User: The target is a DUF5085 family protein from Clostridium.

Target sequence: MYTNPKDNLRFSNVVSKKVNFYYKNMEEEVNNFFKSITSKKLSAKGPFFYSINSLPMAEQVEGEFFMPIHEDLIFDLYDLDFHSYYSIENMVSTCIYEDIENNTELAYFNLITYINDNNLYQITPIFHIVSGDSSMRYVFVKIGVTERQKNRDAFK

Starting nanobody, numbered sequentially along the chain: DVQLVESGGGLVQAGGSLRLSCAASGFTISDSWMYWGRQAPGKGREWVSGIVGKRGSTAYASSVKGRFTISRDNAKNTLYLQMNNLKPEDTALYYCVKLEYSYDSSSGEYNNDAYWGQGTQVTVSS

Predicted structure:
């Protein structure tokens, strides 16, 4: 599995919702998020992406759902947050092209192993960018990183 | 304290088999991300095989796939590597690793550390 050592995430006009759900309910939770967008007459631009803060493959998922939209001036988003620009630099990433369900934990393991082996430190949640179309679906898995600080432990 | 103690290495002829063990203490292996690594003389460390999470999903380096099998015994808190059809290029110090990955919601911090065993030597003669 290829690891991109220098990636980023950049989107304009993003709506988001913080979520916490039992992992088997993910499809329902995503559908509810999409319904919130359409009920507010917002035009989804895509791609859909999400972050996970919880331990990978944990039964209770804590994270955030994101959707870039076409609109750039938004009011009355009671249950949604709006980001004019959403950007994360200095990410490590990989791509899952097939068997997404079975290869997701392996992707996490490869990225976390890469981070540890390269003396890096994770500073963002794990992001999943659901790309492609109905004929070919693929997922980018991205983690924001920084270099580990060795001297910090000496003063604490 | 996290401790990892490897055993089961030794001298074996090419085509032979060995089973490595890693006895773990100070944590629950069934909830953990664990892997075997190896280091041959004069080379960098090489990842060999991992077993992750409660589901026990496994992965293998291409050089060992089909020959090596990772497993664990959760009751004994022990990780295993069954090595079959051994080759001289498999000669290395083999060590087990616990990869710690966690998120502290109160601080917003991620913890991504590795705990290493001392290793067990595997030597494959031609």

Reply: All structures and binding effects discussed here are computed, not measured.

User: What does Tyr110Trp/Ala114Gly do in the nanobody's CDR3?

Reply: It is predicted to be neutral, so the starting design remains the template. Like tyrosine, Trp110 lies against target Gln122 through Pro125 and hydrogen-bonds through the backbone to Tyr121, suggesting that either aromatic suits this surface. Gly114 only grazes the target.

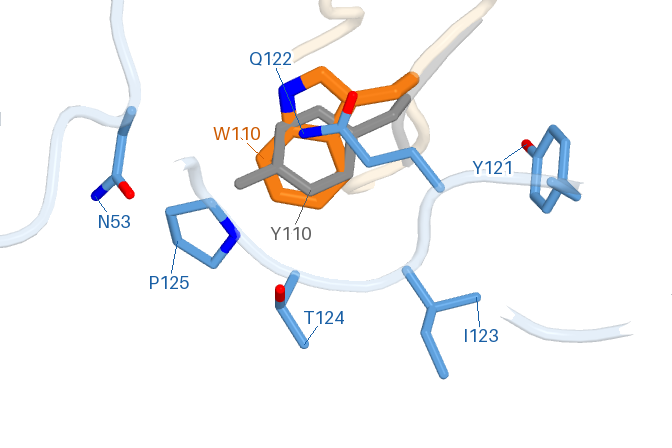
Tyr110Trp near target Tyr121 through Pro125, with the old side chain gray, the new one orange and target residues blue. Only one of the repeated predictions is pictured each time, with dashes for its possible hydrogen bonds; a bond that most other predictions lack is treated as absent in the text.

User: What about Arg55Met/Leu99Met/Tyr103Val/Ala114Gly?

Reply: Computed binding goes down, and the mutant is dropped. In the template, CDR3 Leu99 rests on target Phe109 and Ile112, and Tyr103 on target Asn53, while Arg55 and Ala114 make little contact. The mutant has no reliable pose, so the cause is unclear.

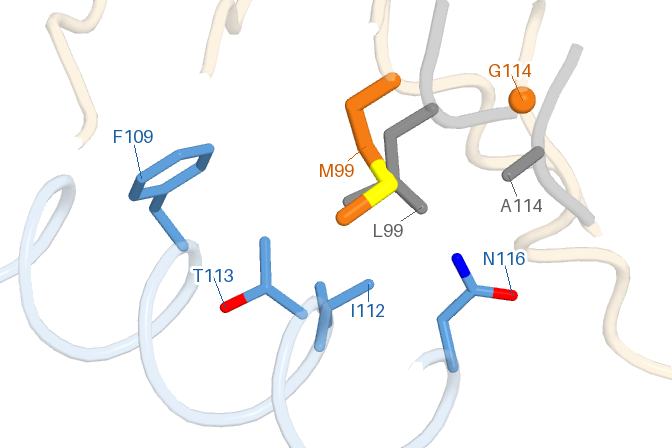
Leu99Met and Ala114Gly with target Phe109, Ile112, Thr113 and Asn116.

User: And Val52Lys/Asn112Tyr?

Reply: This pair is predicted to be strongly deleterious. CDR2 Val52 normally sits against target Glu105 and Phe109, and binder Asn112 makes backbone hydrogen bonds with target Asn116 and Arg148. A charge beside the phenyl ring or a bulky tyrosine might interfere, but there is no dependable pose to check.

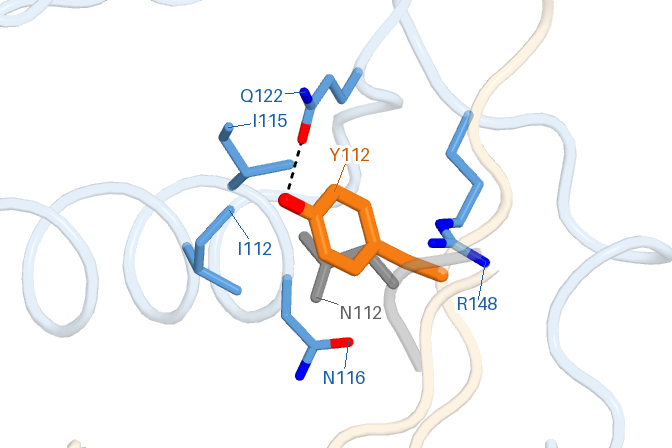
Asn112Tyr with target Ile112, Ile115, Asn116, Gln122 and Arg148.

User: How does Val52Ile/Tyr103Thr fare?

Reply: Computed binding falls. Binder Ile52 keeps valine's contacts with target Glu105 and Phe109, while Thr103 trades ring packing on target Asn53 for a hydrogen bond to its backbone. That trade may be unfavorable, though the replacements cannot be separated.

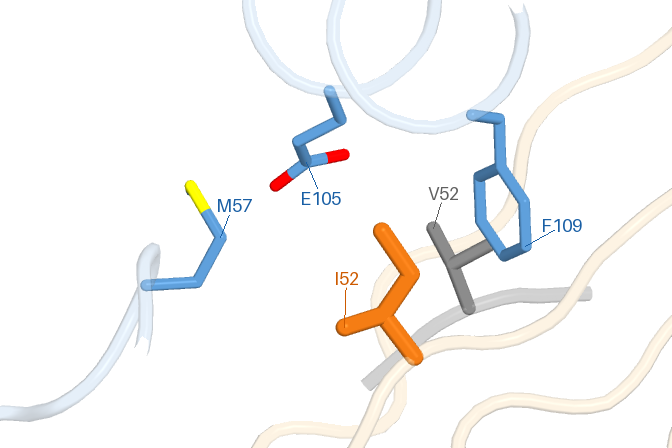
Val52Ile beside target Met57, Glu105 and Phe109.

User: What happens with Trp33Asn/Val52Asn/Tyr110Leu/Asp113Tyr?

Reply: It is predicted to be deleterious, with no trustworthy pose. CDR1 Trp33 spans target Pro56, Tyr108, Phe109 and Ile112 in the template, and a small amide is unlikely to cover that greasy patch. The mutant also replaces Val52, the Tyr110 ring and the aspartate that pairs with target Arg148, so blame is uncertain.

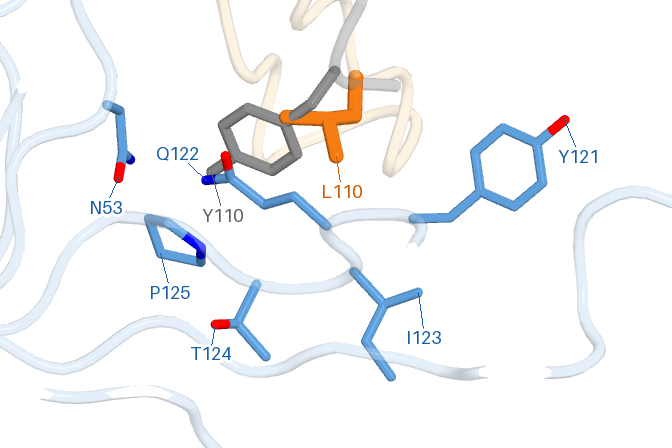
Tyr110Leu near target Asn53 and Tyr121 through Pro125.

User: What about Leu99Tyr/Ala114Pro?

Reply: Computed binding holds about level, and the template is unchanged. Tyr99 keeps leucine's contact with target Ile112 but loses Phe109, and Pro114 only brushes target Asn116. A new salt bridge from binder Arg45 to target Asp117 may offset the lost packing.

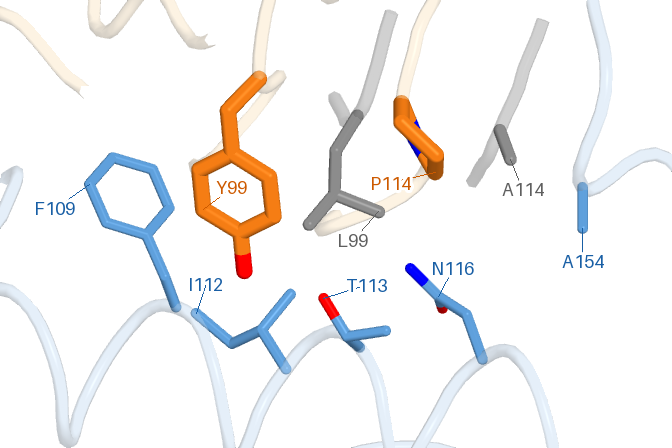
Leu99Tyr and Ala114Pro with target Phe109, Ile112, Thr113 and Asn116.

User: And Tyr103Asn/Asn112Ser?

Reply: The predicted effect is neutral. Instead of leaning on target Asn53, Asn103 hydrogen-bonds to target Gln122 and the backbone of Ile52 and Ser54. Binder Ser112 loses the bonds to target Asn116 and Arg148, so gains and losses may cancel.

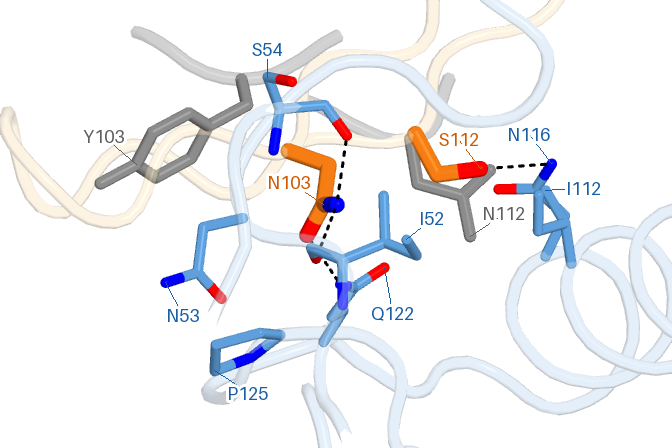
Tyr103Asn and Asn112Ser with target Ile52, Asn53, Ser54, Asn116 and Gln122.

User: What does Gly50Val/Ala114Tyr do?

Reply: It leaves computed binding about the same. CDR2 Val50 loses glycine's faint contact with target Phe109. Unlike alanine, Tyr114 reaches target Thr113 and Asn116 and hydrogen-bonds to Asp117, but binder Tyr110 loses its bond to target Tyr121. The starting design is still the template.

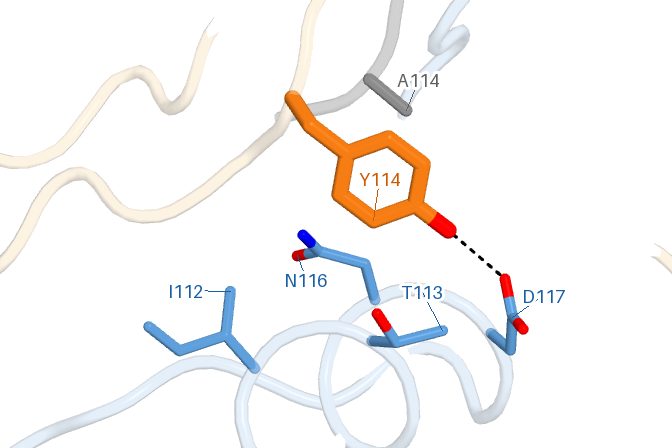
Ala114Tyr against target Ile112, Thr113, Asn116 and Asp117.

User: How about Ser57Ile/Tyr110Gln?

Reply: The mutant is predicted to be deleterious. In CDR2, Ile57 exchanges serine's hydrogen bond to target Glu105 for packing on Asn102 and Leu106. Gln110 touches target Tyr121 and Gln122, but gives up Ile123 through Pro125 and the backbone bond. Losing the broad ring is a plausible cause.

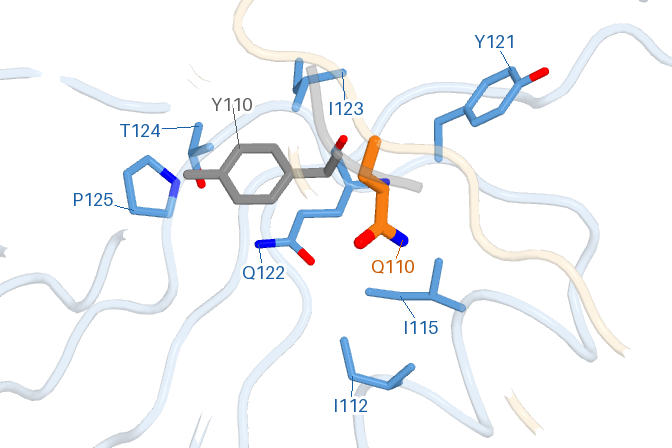
Tyr110Gln near target Tyr121 through Pro125.

User: And Asn112Leu/Asp113Tyr?

Reply: Computed binding goes up, and this mutant becomes the template. Binder Leu112 swaps backbone hydrogen bonds for packing against target Ile112, Ile115 and Asn116, a largely nonpolar spot. Tyr113 abandons the salt bridge to target Arg148 and finds no lasting partner, while binder Tyr35 gains hydrogen bonds to target Asn116 and Asp117. The salt bridge appears dispensable, but neither replacement can be credited alone.

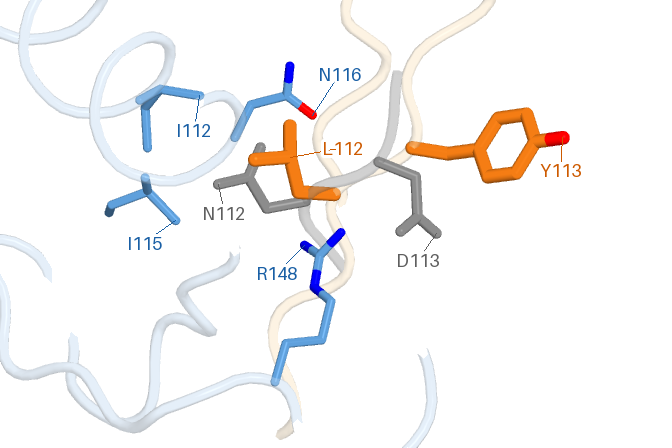
Asn112Leu and Asp113Tyr with target Ile112, Ile115, Asn116 and Arg148.

User: What does Ser57Leu/Tyr101Leu do?

Reply: It is predicted to be neutral and is not kept. Binder Leu57 reaches target Leu106, where serine only skims Asn102. In CDR3, Leu101 retains target Leu55 and Pro56 but loses tyrosine's contact with Ile112 and its hydrogen bond to Gln122.

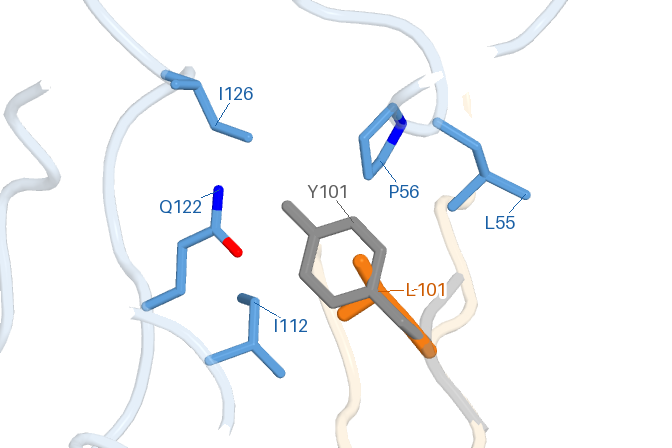
Tyr101Leu among target Leu55, Pro56, Ile112 and Gln122.

User: What about Ser57Leu/Leu112Asn?

Reply: This is predicted to be beneficial, making it the new template. Binder Leu57 lies against target Asn102 and Leu106, a sensible place for an aliphatic side chain. The restored Asn112 trades leucine's packing for a hydrogen bond to the backbone of target Ile112 and backbone bonds with Asn116 and Arg148. Either replacement could be responsible. The template now differs from the start by Ser57Leu/Asp113Tyr.

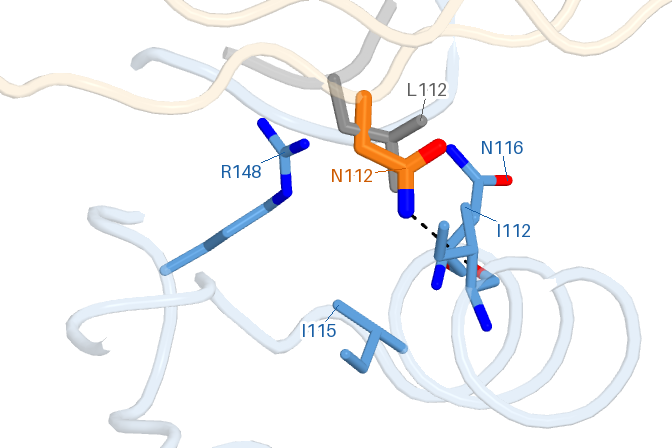
Leu112Asn with target Ile112, Ile115, Asn116 and Arg148.

User: And Ile29Val/Arg55Lys/Glu100Ile/Tyr101Leu?

Reply: Computed binding rises, and all four replacements enter the template. Binder positions 29 and 100 have no stable target contact before or after. Lys55 keeps arginine's hydrogen bond to target Asn102 but not its salt bridge to Glu105. Leu101 sits on target Pro56 and Ile112, releasing Leu55 and Gln122, while binder Tyr103 gains target Ser54 and a hydrogen bond to Glu62. CDR3 may settle better, though no single replacement is isolated.

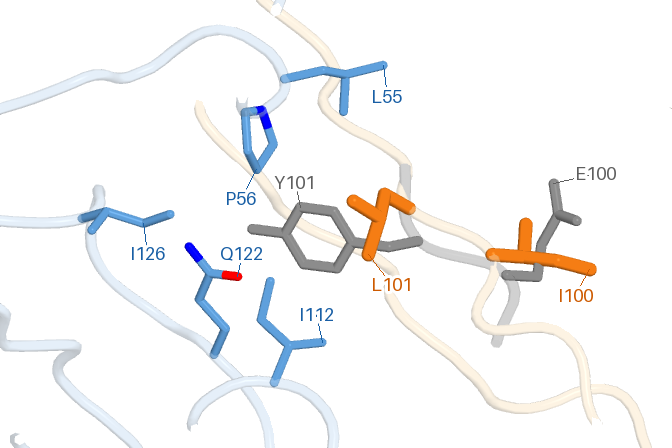
Tyr101Leu and Glu100Ile with target Leu55, Pro56, Ile112 and Gln122.

User: How does Leu101Asn/Ser105Lys fare?

Reply: It is predicted to be deleterious. Binder Asn101 still touches target Pro56 and Ile112, but an amide probably suits these nonpolar partners less than leucine does. CDR3 Lys105 turns a glancing contact with target Glu62 into a salt bridge, while binder Tyr103 loses both Glu62 and Ser54, perhaps displaced by the lysine.

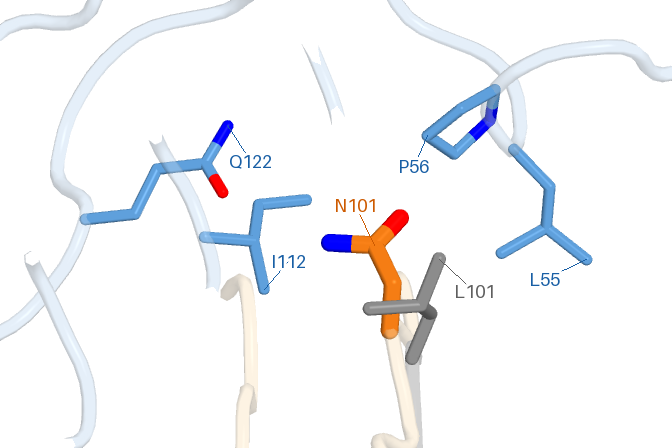
Leu101Asn among target Leu55, Pro56, Ile112 and Gln122.

User: What about Lys55Arg/Asn112Ala?

Reply: Computed binding drops sharply. Binder Arg55 still hydrogen-bonds to target Asn102. Ala112 keeps the backbone bond with target Arg148 but cannot make the bond that asparagine forms with Gln122 in this template. Binder Tyr103 also loses target Ser54 and Glu62. Asn112 may help hold the loop here, although serine and leucine are tolerated in earlier combinations.

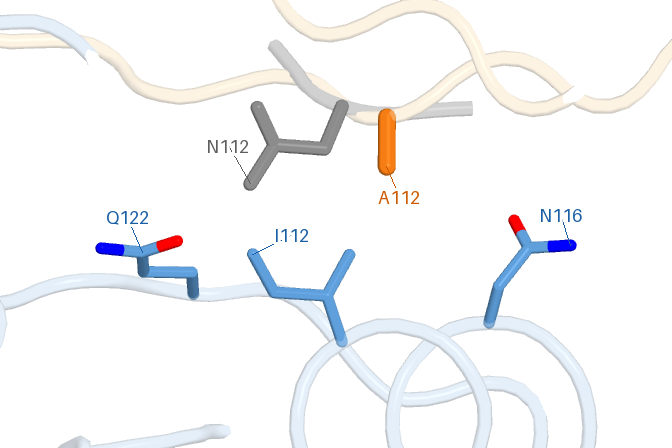
Asn112Ala with target Ile112, Asn116 and Gln122.

User: And Gly50Arg/Ser102Leu?

Reply: The pair is predicted to be highly deleterious, so the template stands. Binder Arg50 replaces a light touch on target Phe109 with a salt bridge to Glu105, and Leu102, like serine, hardly meets target Leu55. Binder Tyr35 loses its hydrogen bond to target Asp117. Arginine may crowd the interface, but the contacts do not fully explain so large a fall.

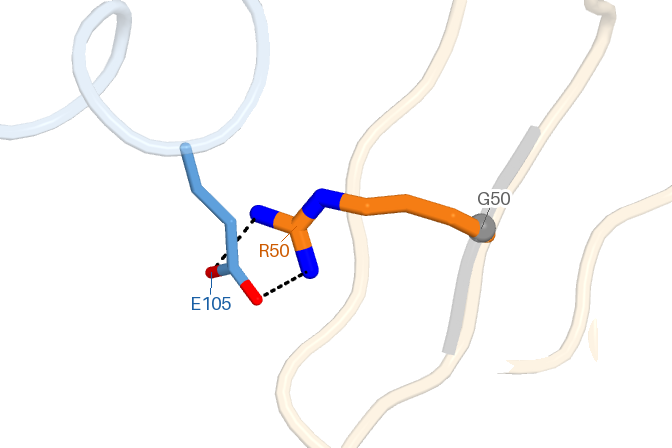
Gly50Arg near target Glu105, with the old binder laid onto the new pose.

User: Which design comes out best, and what does this target want?

Reply: The best carries Ile29Val/Arg55Lys/Ser57Leu/Glu100Ile/Tyr101Leu/Asp113Tyr. Its predicted binding is far better than the starting design's, with moderate confidence in the modelled interface.

Its sequence: DVQLVESGGGLVQAGGSLRLSCAASGFTVSDSWMYWGRQAPGKGREWVSGIVGKKGLTAYASSVKGRFTISRDNAKNTLYLQMNNLKPEDTALYYCVKLILSYDSSSGEYNNYAYWGQGTQVTVSS

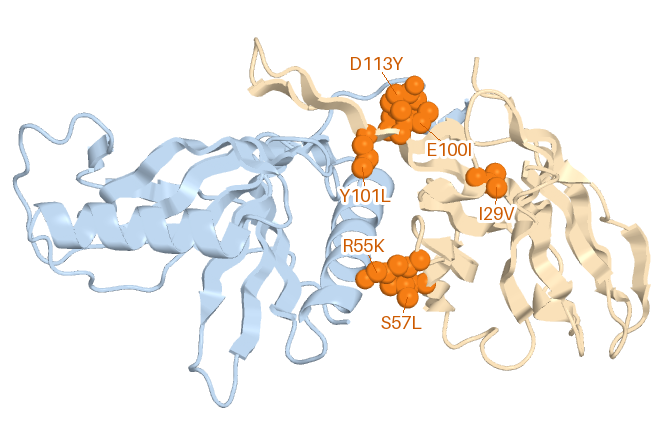
The whole final complex, target pale blue and binder pale orange, with side chains that differ from the start as orange spheres.

The predictions favor aromatic and aliphatic cover for the target's helical face around Phe109 and Ile112 and the nearby Pro56. Binder Trp33, Tyr35, Trp47, Val52 and Leu99 surround Phe109, and Leu101 lies on Pro56 and Ile112. They also favor a large aromatic at binder position 110, across target Gln122 to Pro125.

Around this core, the favored design places hydrogen bonds from binder Tyr35 to target Asp117, Lys55 to Asn102, Tyr103 to Glu62, and Asn112 to Gln122 and Arg148. Binder position 114 appears permissive, and 113 need not be acidic.

Since every mutant combines replacements, the cautions are inferences. The predictions argue against polar or charged residues at binder positions 33 and 52, asparagine at 101, losing the ring at 110, and alanine or tyrosine at 112. They also discourage adding salt bridges through Arg50 or Lys105, each of which accompanies lost contacts elsewhere and weaker computed binding.